Researcher: The target is a c-type cytochrome from Pseudidiomarina, possibly just one domain of it.

Target sequence: MKLGFARTAYPVILSASVVLAALISQDAHAVNGKKSYAANCQACHQAEGQGIPGAFPPLNDNPHIQQDKLHIARTVLKGMSGELEVKGKTYNAAMPAQPHLTDVEIAQIATYILQQFDNGGGTVTPEEVAEVREEVNK

Starting binder: QPLTERERREFRQLEDLLSEKFRRLDRKRRASGDGELGEFFERMADAWETFREIFGSKSPPRRQVALQQIQIMLRFLRAQ

Predicted complex (target, then binder):
């Protein structure tokens, strides 16, 4: 009597592990933009990006952000100072540069602001942030 | 990295100045009943608590940004 079957169960276990890892990554990615905003921006710009009148300009419904999706990345990397007009109000902008934030963190923050704060949507990639970082450091 | 003595000294000086400005602003908002001034006070106080926590960070770059943000906050409080 010959038993002619060699069976391996490896494919089923690997497939289940890959699906679980993908679901965890998607949840982490979706949460990281909001978390990165909360940790690095929200103290000044507030939970809905409305700013603080007389101090910090709004990031919601903001023409500068709507006209240039890289405006956030430039401002985070370079800082900003001087007069800034937003929605008919003038601010004496004073925002320190945060060059220690990674390209991924800045991309997540900028994408979150574009998508969640009435700025027309869009995405910023880490590669686009890296290009802005090179331009700012020239 | 642990806090340097220079960082501690700068933070204490800013904390003292901010505490004075917050006390003055609190008196002004109570005397006026101005809802916009009250909202400004509450949001700036919340931001101050966040920067105090960030200054406790072991990350020197985060501490340096927090000190700059506190100095900026002091500028806006003085303008009120």
């Amino acid at each position: 009597m010959k038993l002619g079957f060699a069976r391996t169960a490896y494919p089923v276990i690997l497939s289940a592990s890959v699906v679980l890892a993908a679901l965890i990554s998607q949840d982490a990615h979706a949460v990281n933009g909001k978390k990165s905003y909360a940790a690095n921006c929200q103290a000044c710009h507030q939970a809905e990006g409305q700013g603080i009148p007389g101090a910090f300009p709004p990031l919601n419904d903001n023409p500068h952000i709507q006209q240039d999706k890289l405006h956030i990345a430039r401002t985070v990397l370079k800082g900003m100072s001087g007069e800034l007009e937003v929605k008919g109000k003038t601010y004496n902008a004073a925002m320190p540069a945060q060059p220690h934030l990674t390209d991924v963190e800045i991309a997540q923050i900028a994408t979150y602001i574009l998508q969640q704060f009435d700025n027309g949507g869009g995405t910023v990639t880490p590669e686009e942030v890296a290009e802005v970082r090179e331009e700012v450091n020239k | 990295q642990p806090l340097t003595e220079r960082e501690r000294r700068e933070f204490r000086q800013l904390e003292d100045l901010l505490s004075e400005k917050f006390r003055r602003l609190d008196r002004k908002r109570r005397a006026s009943g101005d809802g916009e001034l009250g909202e400004f006070f509450e949001r700036m106080a919340d931001a101050w608590e966040t920067f105090r926590e960030i200054f406790g960070s072991k990350s020197p770059p985060r501490r340096q940004v927090a000190l700059q943000q506190i100095q900026i906050m002091l500028r806006f409080l003085r303008a009120q």

Modeller: The structures are computed, and every effect reflects how a prediction model rates the interface rather than a measurement.

Researcher: The first round is F76→H in the binder's third helix, where the phenylalanine rests against the target's A55 and F56. What happens?

Modeller: It ranks better and becomes the best design so far. Histidine touches the same two residues, so the contacts don't explain the gain, though a smaller, more polar ring may suit this loop.

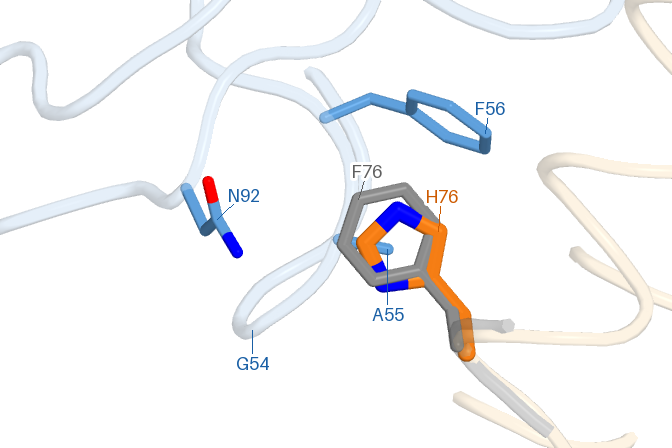
F76→H near the target's A55 and F56, with the old side chain gray, the new one orange and target residues blue. The close-ups each come from a single predicted structure, whose polar contacts are dashed; the text counts only contacts that most of the models share.

Researcher: What about K58→Y, at a binder loop position with no lasting target contact?

Modeller: It is predicted to destabilize the complex severely, leaving no reliable placement for the binder. No direct contact accounts for that; the aromatic ring might disturb the loop leading into the third helix.

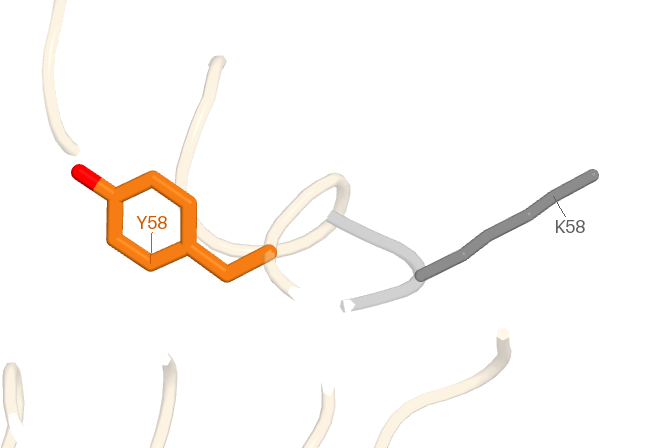
K58→Y overlaid on the earlier pose, with no target residue close enough to draw.

Researcher: In the second helix, I54 only grazes the target's A39. How does I54→N fare?

Modeller: It comes out ahead in the prediction and is kept. Asparagine makes no stable contact itself, but the binder's R62 now meets the target's H100, and its M73 meets F56. The benefit may come indirectly, from how the helices settle.

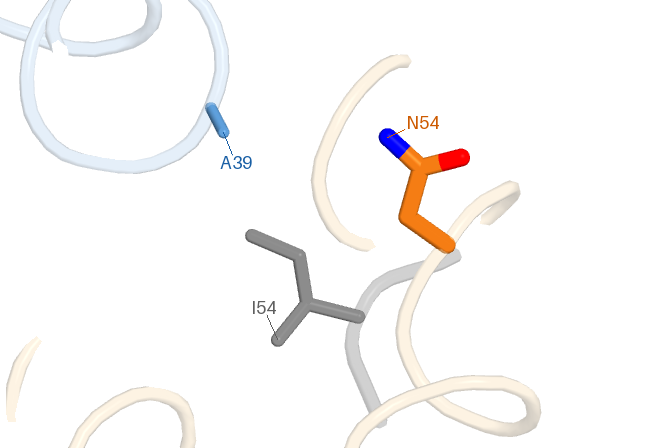
I54→N beside the target's A39.

Researcher: And M73→A, shortening that third-helix methionine on the target's F56?

Modeller: It ranks far lower, and the binding arrangement becomes uncertain. The long nonpolar chain probably supplies packing that alanine cannot, either against the target or within the binder.

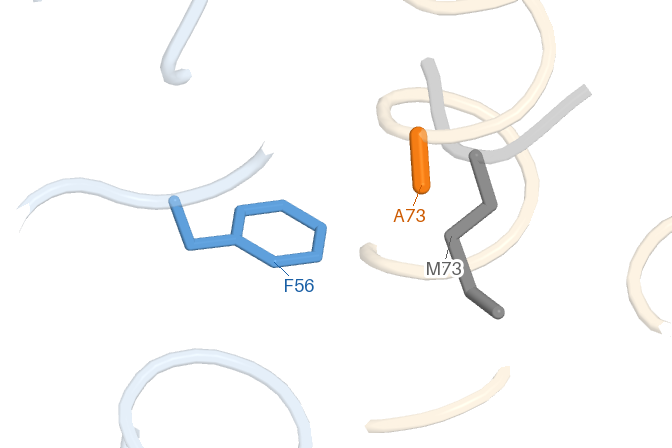
M73→A beside the target's F56.

Researcher: The second helix's R43 lies against the target's Q46 and I52. What does R43→K do?

Modeller: It ranks about the same, so arginine stays. Lysine retains I52 and drops Q46, suggesting that the Q46 contact adds little.

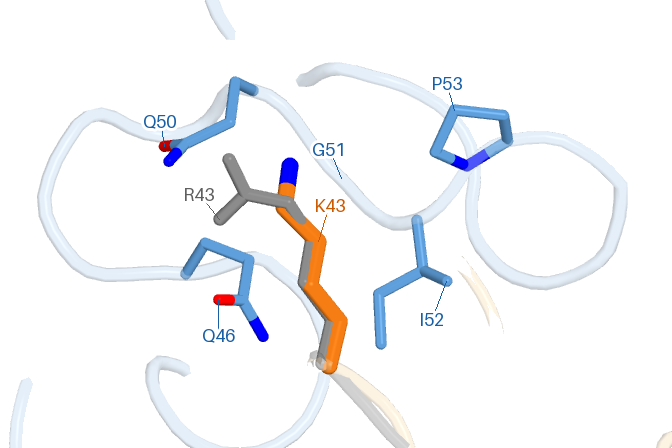
R43→K near the target's Q46 and I52.

Researcher: And R43→Q, which removes the charge at that same spot?

Modeller: Again the prediction is level, and the mutation isn't adopted. Glutamine also touches only I52. All three side chains have a hydrocarbon stem to lay against it, which seems to matter more than the tip.

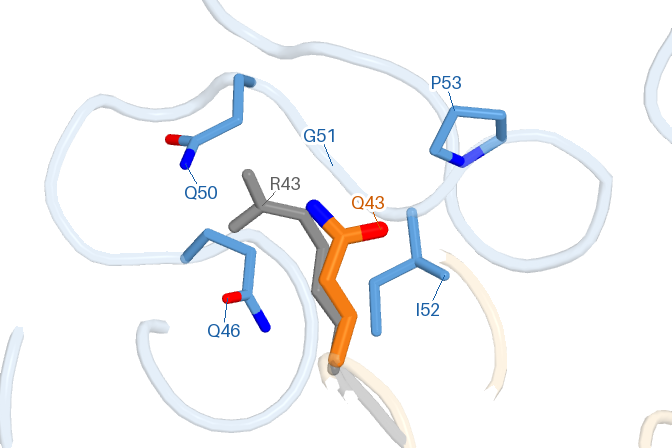
R43→Q near the target's Q46 and I52.

Researcher: V65, in the third helix, sits against the target's Q98 and H100. What about V65→N?

Modeller: That is predicted to diminish binding sharply, and no dependable pose emerges. Asparagine is similar in size but polar, so it may be costly to bury where valine fits.

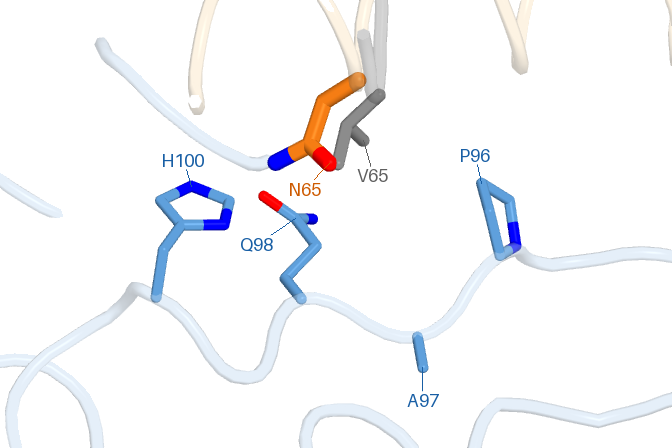
V65→N overlaid on the earlier pose, near the target's Q98 and H100.

Researcher: One helical turn along, Q68 leans on the target's P96. How does Q68→H compare?

Modeller: It ranks neither higher nor lower, and glutamine stays. Histidine also leans on P96, so a ring appears to serve just as well.

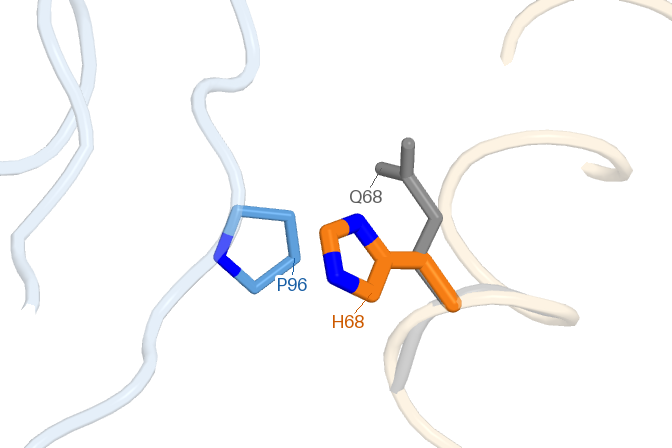
Q68→H beside the target's P96.

Researcher: What if Q68→L puts a nonpolar side chain on that proline?

Modeller: Predicted binding is essentially unchanged, so it isn't kept either. Leucine holds on to P96. Elsewhere the binder's M44 gains the target's A55, while F51 loses A43, V65 loses H100, and R62 loses a salt bridge to E105. Position 68 seems indifferent to polarity.

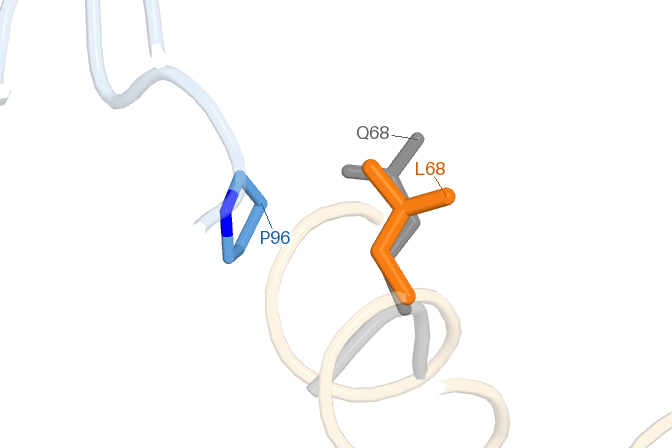
Q68→L beside the target's P96.

Researcher: Next come R24→E and A47→V together. R24, in the first helix, has no regular target contact, and A47, in the second, just brushes the target's A43.

Modeller: The pair is predicted to boost binding, and both are carried forward. E24 stays off the interface, while V47 settles onto A43. The binder's F40 gains the target's G54 and M44 gains A55, whereas F51 leaves A43, and I72 and M73 leave F56. Valine may fill the space better, but neither mutation can be credited alone.

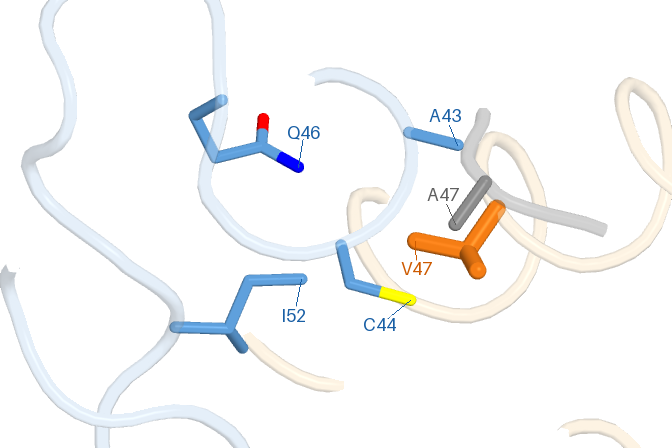
A47→V near the target's A43, C44, Q46 and I52.

Researcher: The third helix's R62 hydrogen-bonds to the target's N40, lies against H100 and forms a salt bridge with E105. What happens with R62→K?

Modeller: It comes out behind in the prediction, so arginine stays. Lysine loses both polar links and scarcely reaches H100. The binder's V47 also shifts from the target's A43 to F56, and F40 leaves G54. Positive charge alone apparently doesn't preserve the fit.

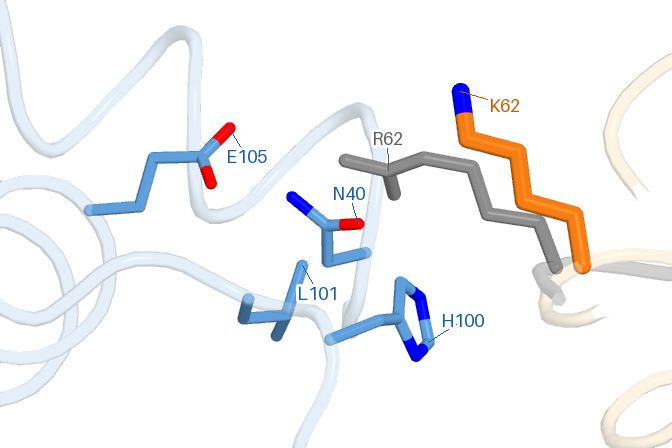
R62→K near the target's N40, H100 and E105.

Researcher: In the best design so far, H76 touches the target's A55 and F56 and hydrogen-bonds to the A55 backbone. What does going back with H76→F do?

Modeller: It ranks far worse. Phenylalanine cannot form that bond and lies against G54 and A55, away from F56. The binder's V47 picks up F56, while F40 loses G54. The larger ring probably fits this loop less well.

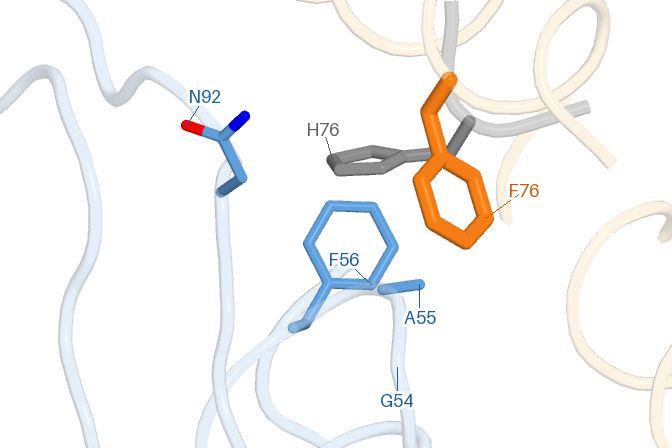
H76→F near the target's G54, A55 and F56.

Researcher: M44, in the second helix, nestles among the target's I52, A55 and F56. And M44→F?

Modeller: The complex is predicted to be strongly destabilized. Phenylalanine touches the same three residues, but the binder's F40 loses G54 and H76 loses its backbone hydrogen bond. A rigid ring may push neighbors aside where flexible methionine adapts.

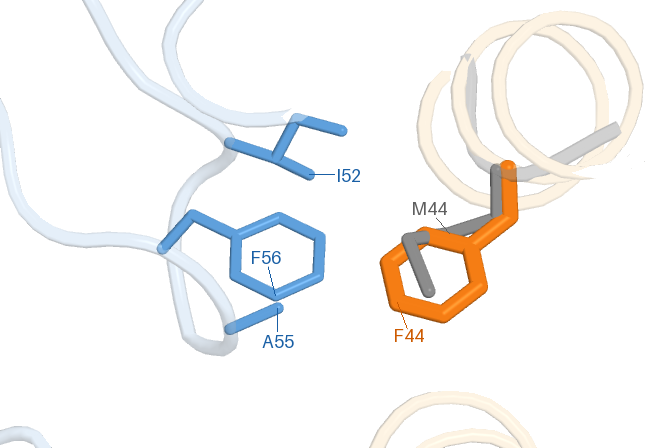
M44→F among the target's I52, A55 and F56.

Researcher: The binder's last residue only skims the target's G54. Does Q80→V matter?

Modeller: The ranking hardly moves, and glutamine stays. Valine makes no persistent contact, so this end probably contributes little.

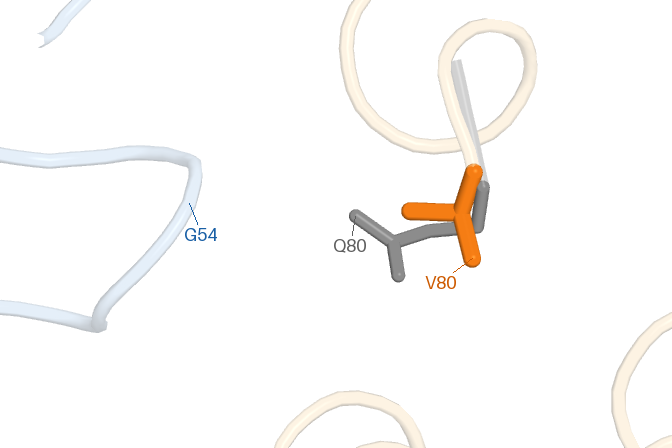
Q80→V near the target's G54.

Researcher: What about V47→H, where the valine rests on the target's A43?

Modeller: It falls far behind in the prediction, with no trustworthy docking arrangement. Alanine and valine both fit here, so histidine is probably too bulky or too polar for the space.

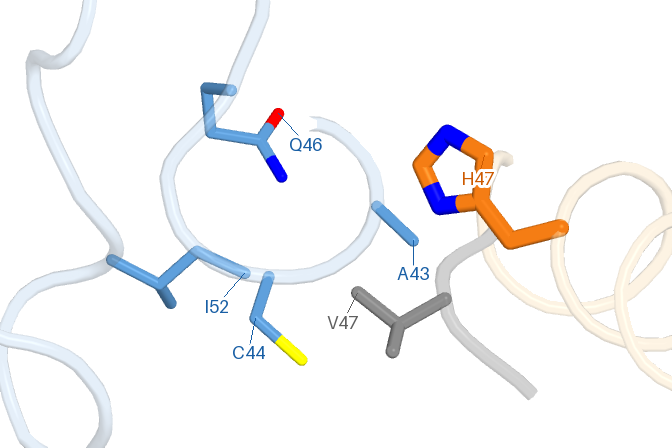
V47→H overlaid on the earlier pose, near the target's A43 and C44.

Researcher: Now take P61→H with H76→N. P61 starts the third helix against the target's H100, and H76 has its A55 and F56 contacts, including the hydrogen bond.

Modeller: Together they rank much lower. H61 still touches H100, and N76 keeps its contact and bond with A55 but loses F56. The binder's F40, V47 and R62 also come off the target's G54, A43 and H100, respectively. Either mutation could be responsible, and keeping the hydrogen bond isn't enough to rescue the pair.

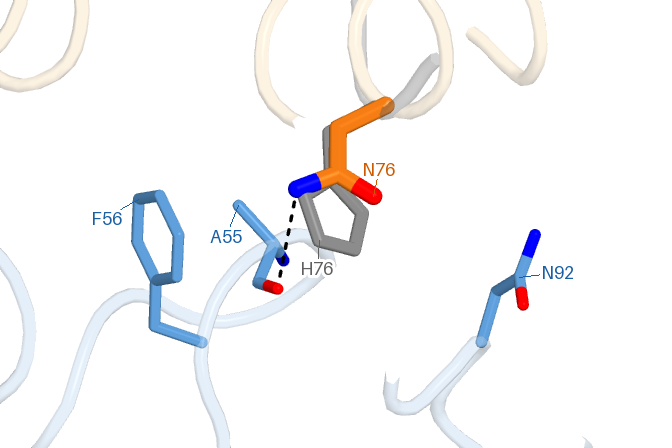
H76→N near the target's A55 and F56, with the old binder overlaid on the new pose.

Researcher: How about I72→T with H76→L? I72, also in the third helix, covers the target's A94 and P96, and H76 sits on A55 and F56 as before.

Modeller: They come out level with the best design so far and aren't adopted. T72 touches A93 and hydrogen-bonds to the A94 backbone. L76 touches A55, F56 and A93 without histidine's bond, and the binder's F40 loses G54. The new contacts may offset the lost ones, so the bond at 76 looks dispensable in this combination.

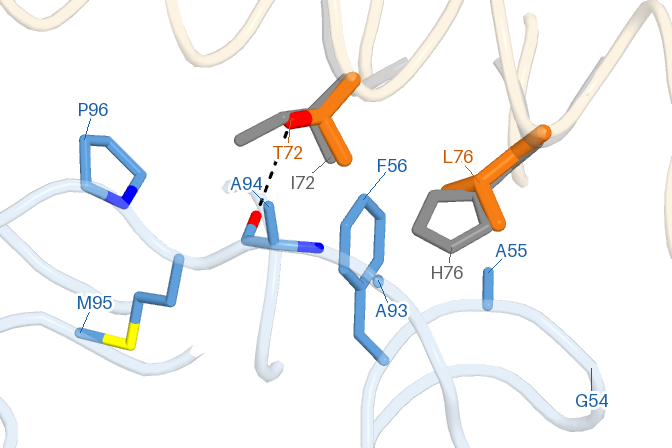
I72→T and H76→L near the target's A55, F56, A93, A94 and P96.

Researcher: R62→E reverses the charge on the arginine that contacts the target's N40, H100 and E105. What is the outcome?

Modeller: It ranks much the same, and arginine is retained. Glutamate loses both polar links but stays against H100. Those links therefore seem optional, and lysine's poorer showing may instead reflect its looser contact with H100 or the shifts elsewhere.

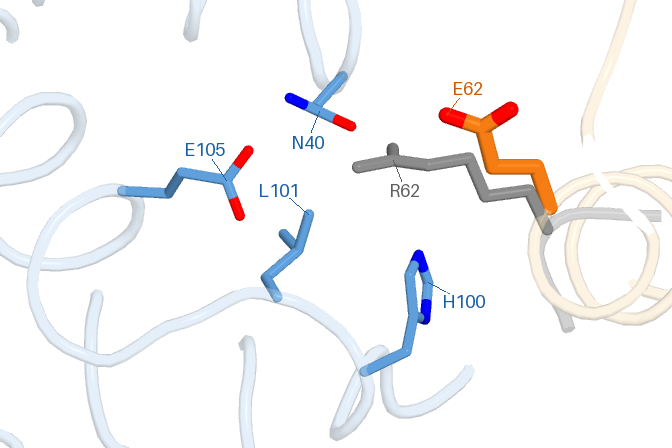
R62→E near the target's N40, H100 and E105.

Researcher: And I72→D, replacing the isoleucine over the target's A94 and P96?

Modeller: It is predicted to diminish binding greatly, and the binder can't be placed with any certainty. Neutral threonine is tolerated alongside L76, so the likely problem is burying a charge against this nonpolar stretch.

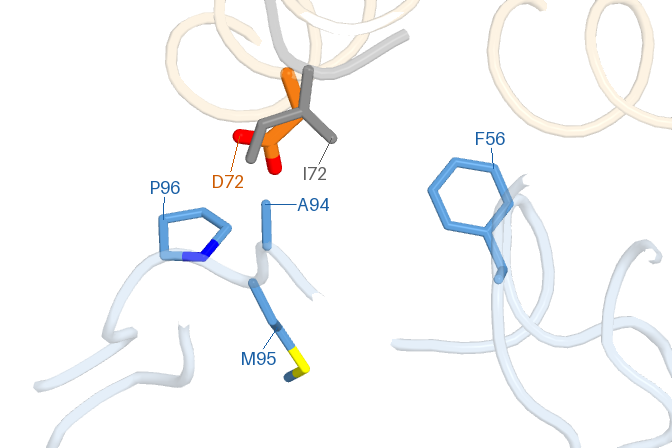
I72→D overlaid on the earlier pose, near the target's A94 and P96.

Researcher: Which design is best overall?

Modeller: The one carrying R24→E, A47→V, I54→N and F76→H. It ranks far better than the start, and its interface is predicted with confidence.

Final binder: QPLTERERREFRQLEDLLSEKFRELDRKRRASGDGELGEFFERMADVWETFRENFGSKSPPRRQVALQQIQIMLRHLRAQ

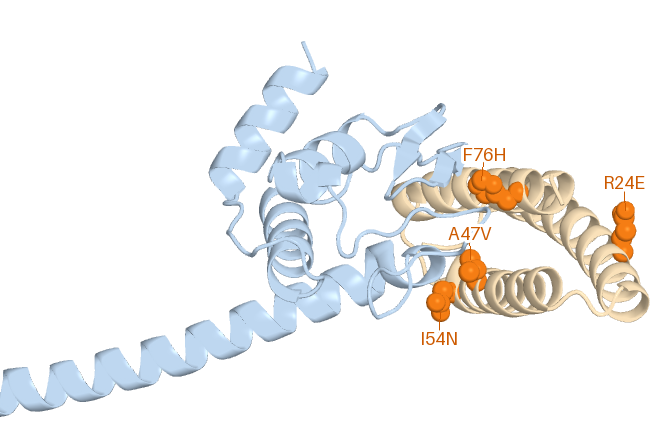
The final complex, with the target pale blue, the binder pale orange and the side chains that differ from the start as orange spheres.

Researcher: So what does this target want from a binder?

Modeller: The predictions favor two helices making mostly nonpolar contacts of the right size. On the binder's second helix, that means flexible M44 against the target's I52, A55 and F56, and a small residue such as V47 on A43, flanked by F40 on G54 and F51 on C44.

On the third helix, they favor V65 against the target's Q98 and H100, an uncharged residue such as I72 by A94 and P96, and histidine over phenylalanine at 76, beside A55 and F56. The binder's P61 and R62 rest on the target's H100, though position 62 needn't be positive. Binder positions 43, 68 and 80 tolerate the substitutions tried.

The predictions argue against rings at binder positions 44 and 47, asparagine at 65, aspartate at 72 and lysine at 62. They also favor keeping K58, M73 and N54, although none has a steady target contact in the final complex.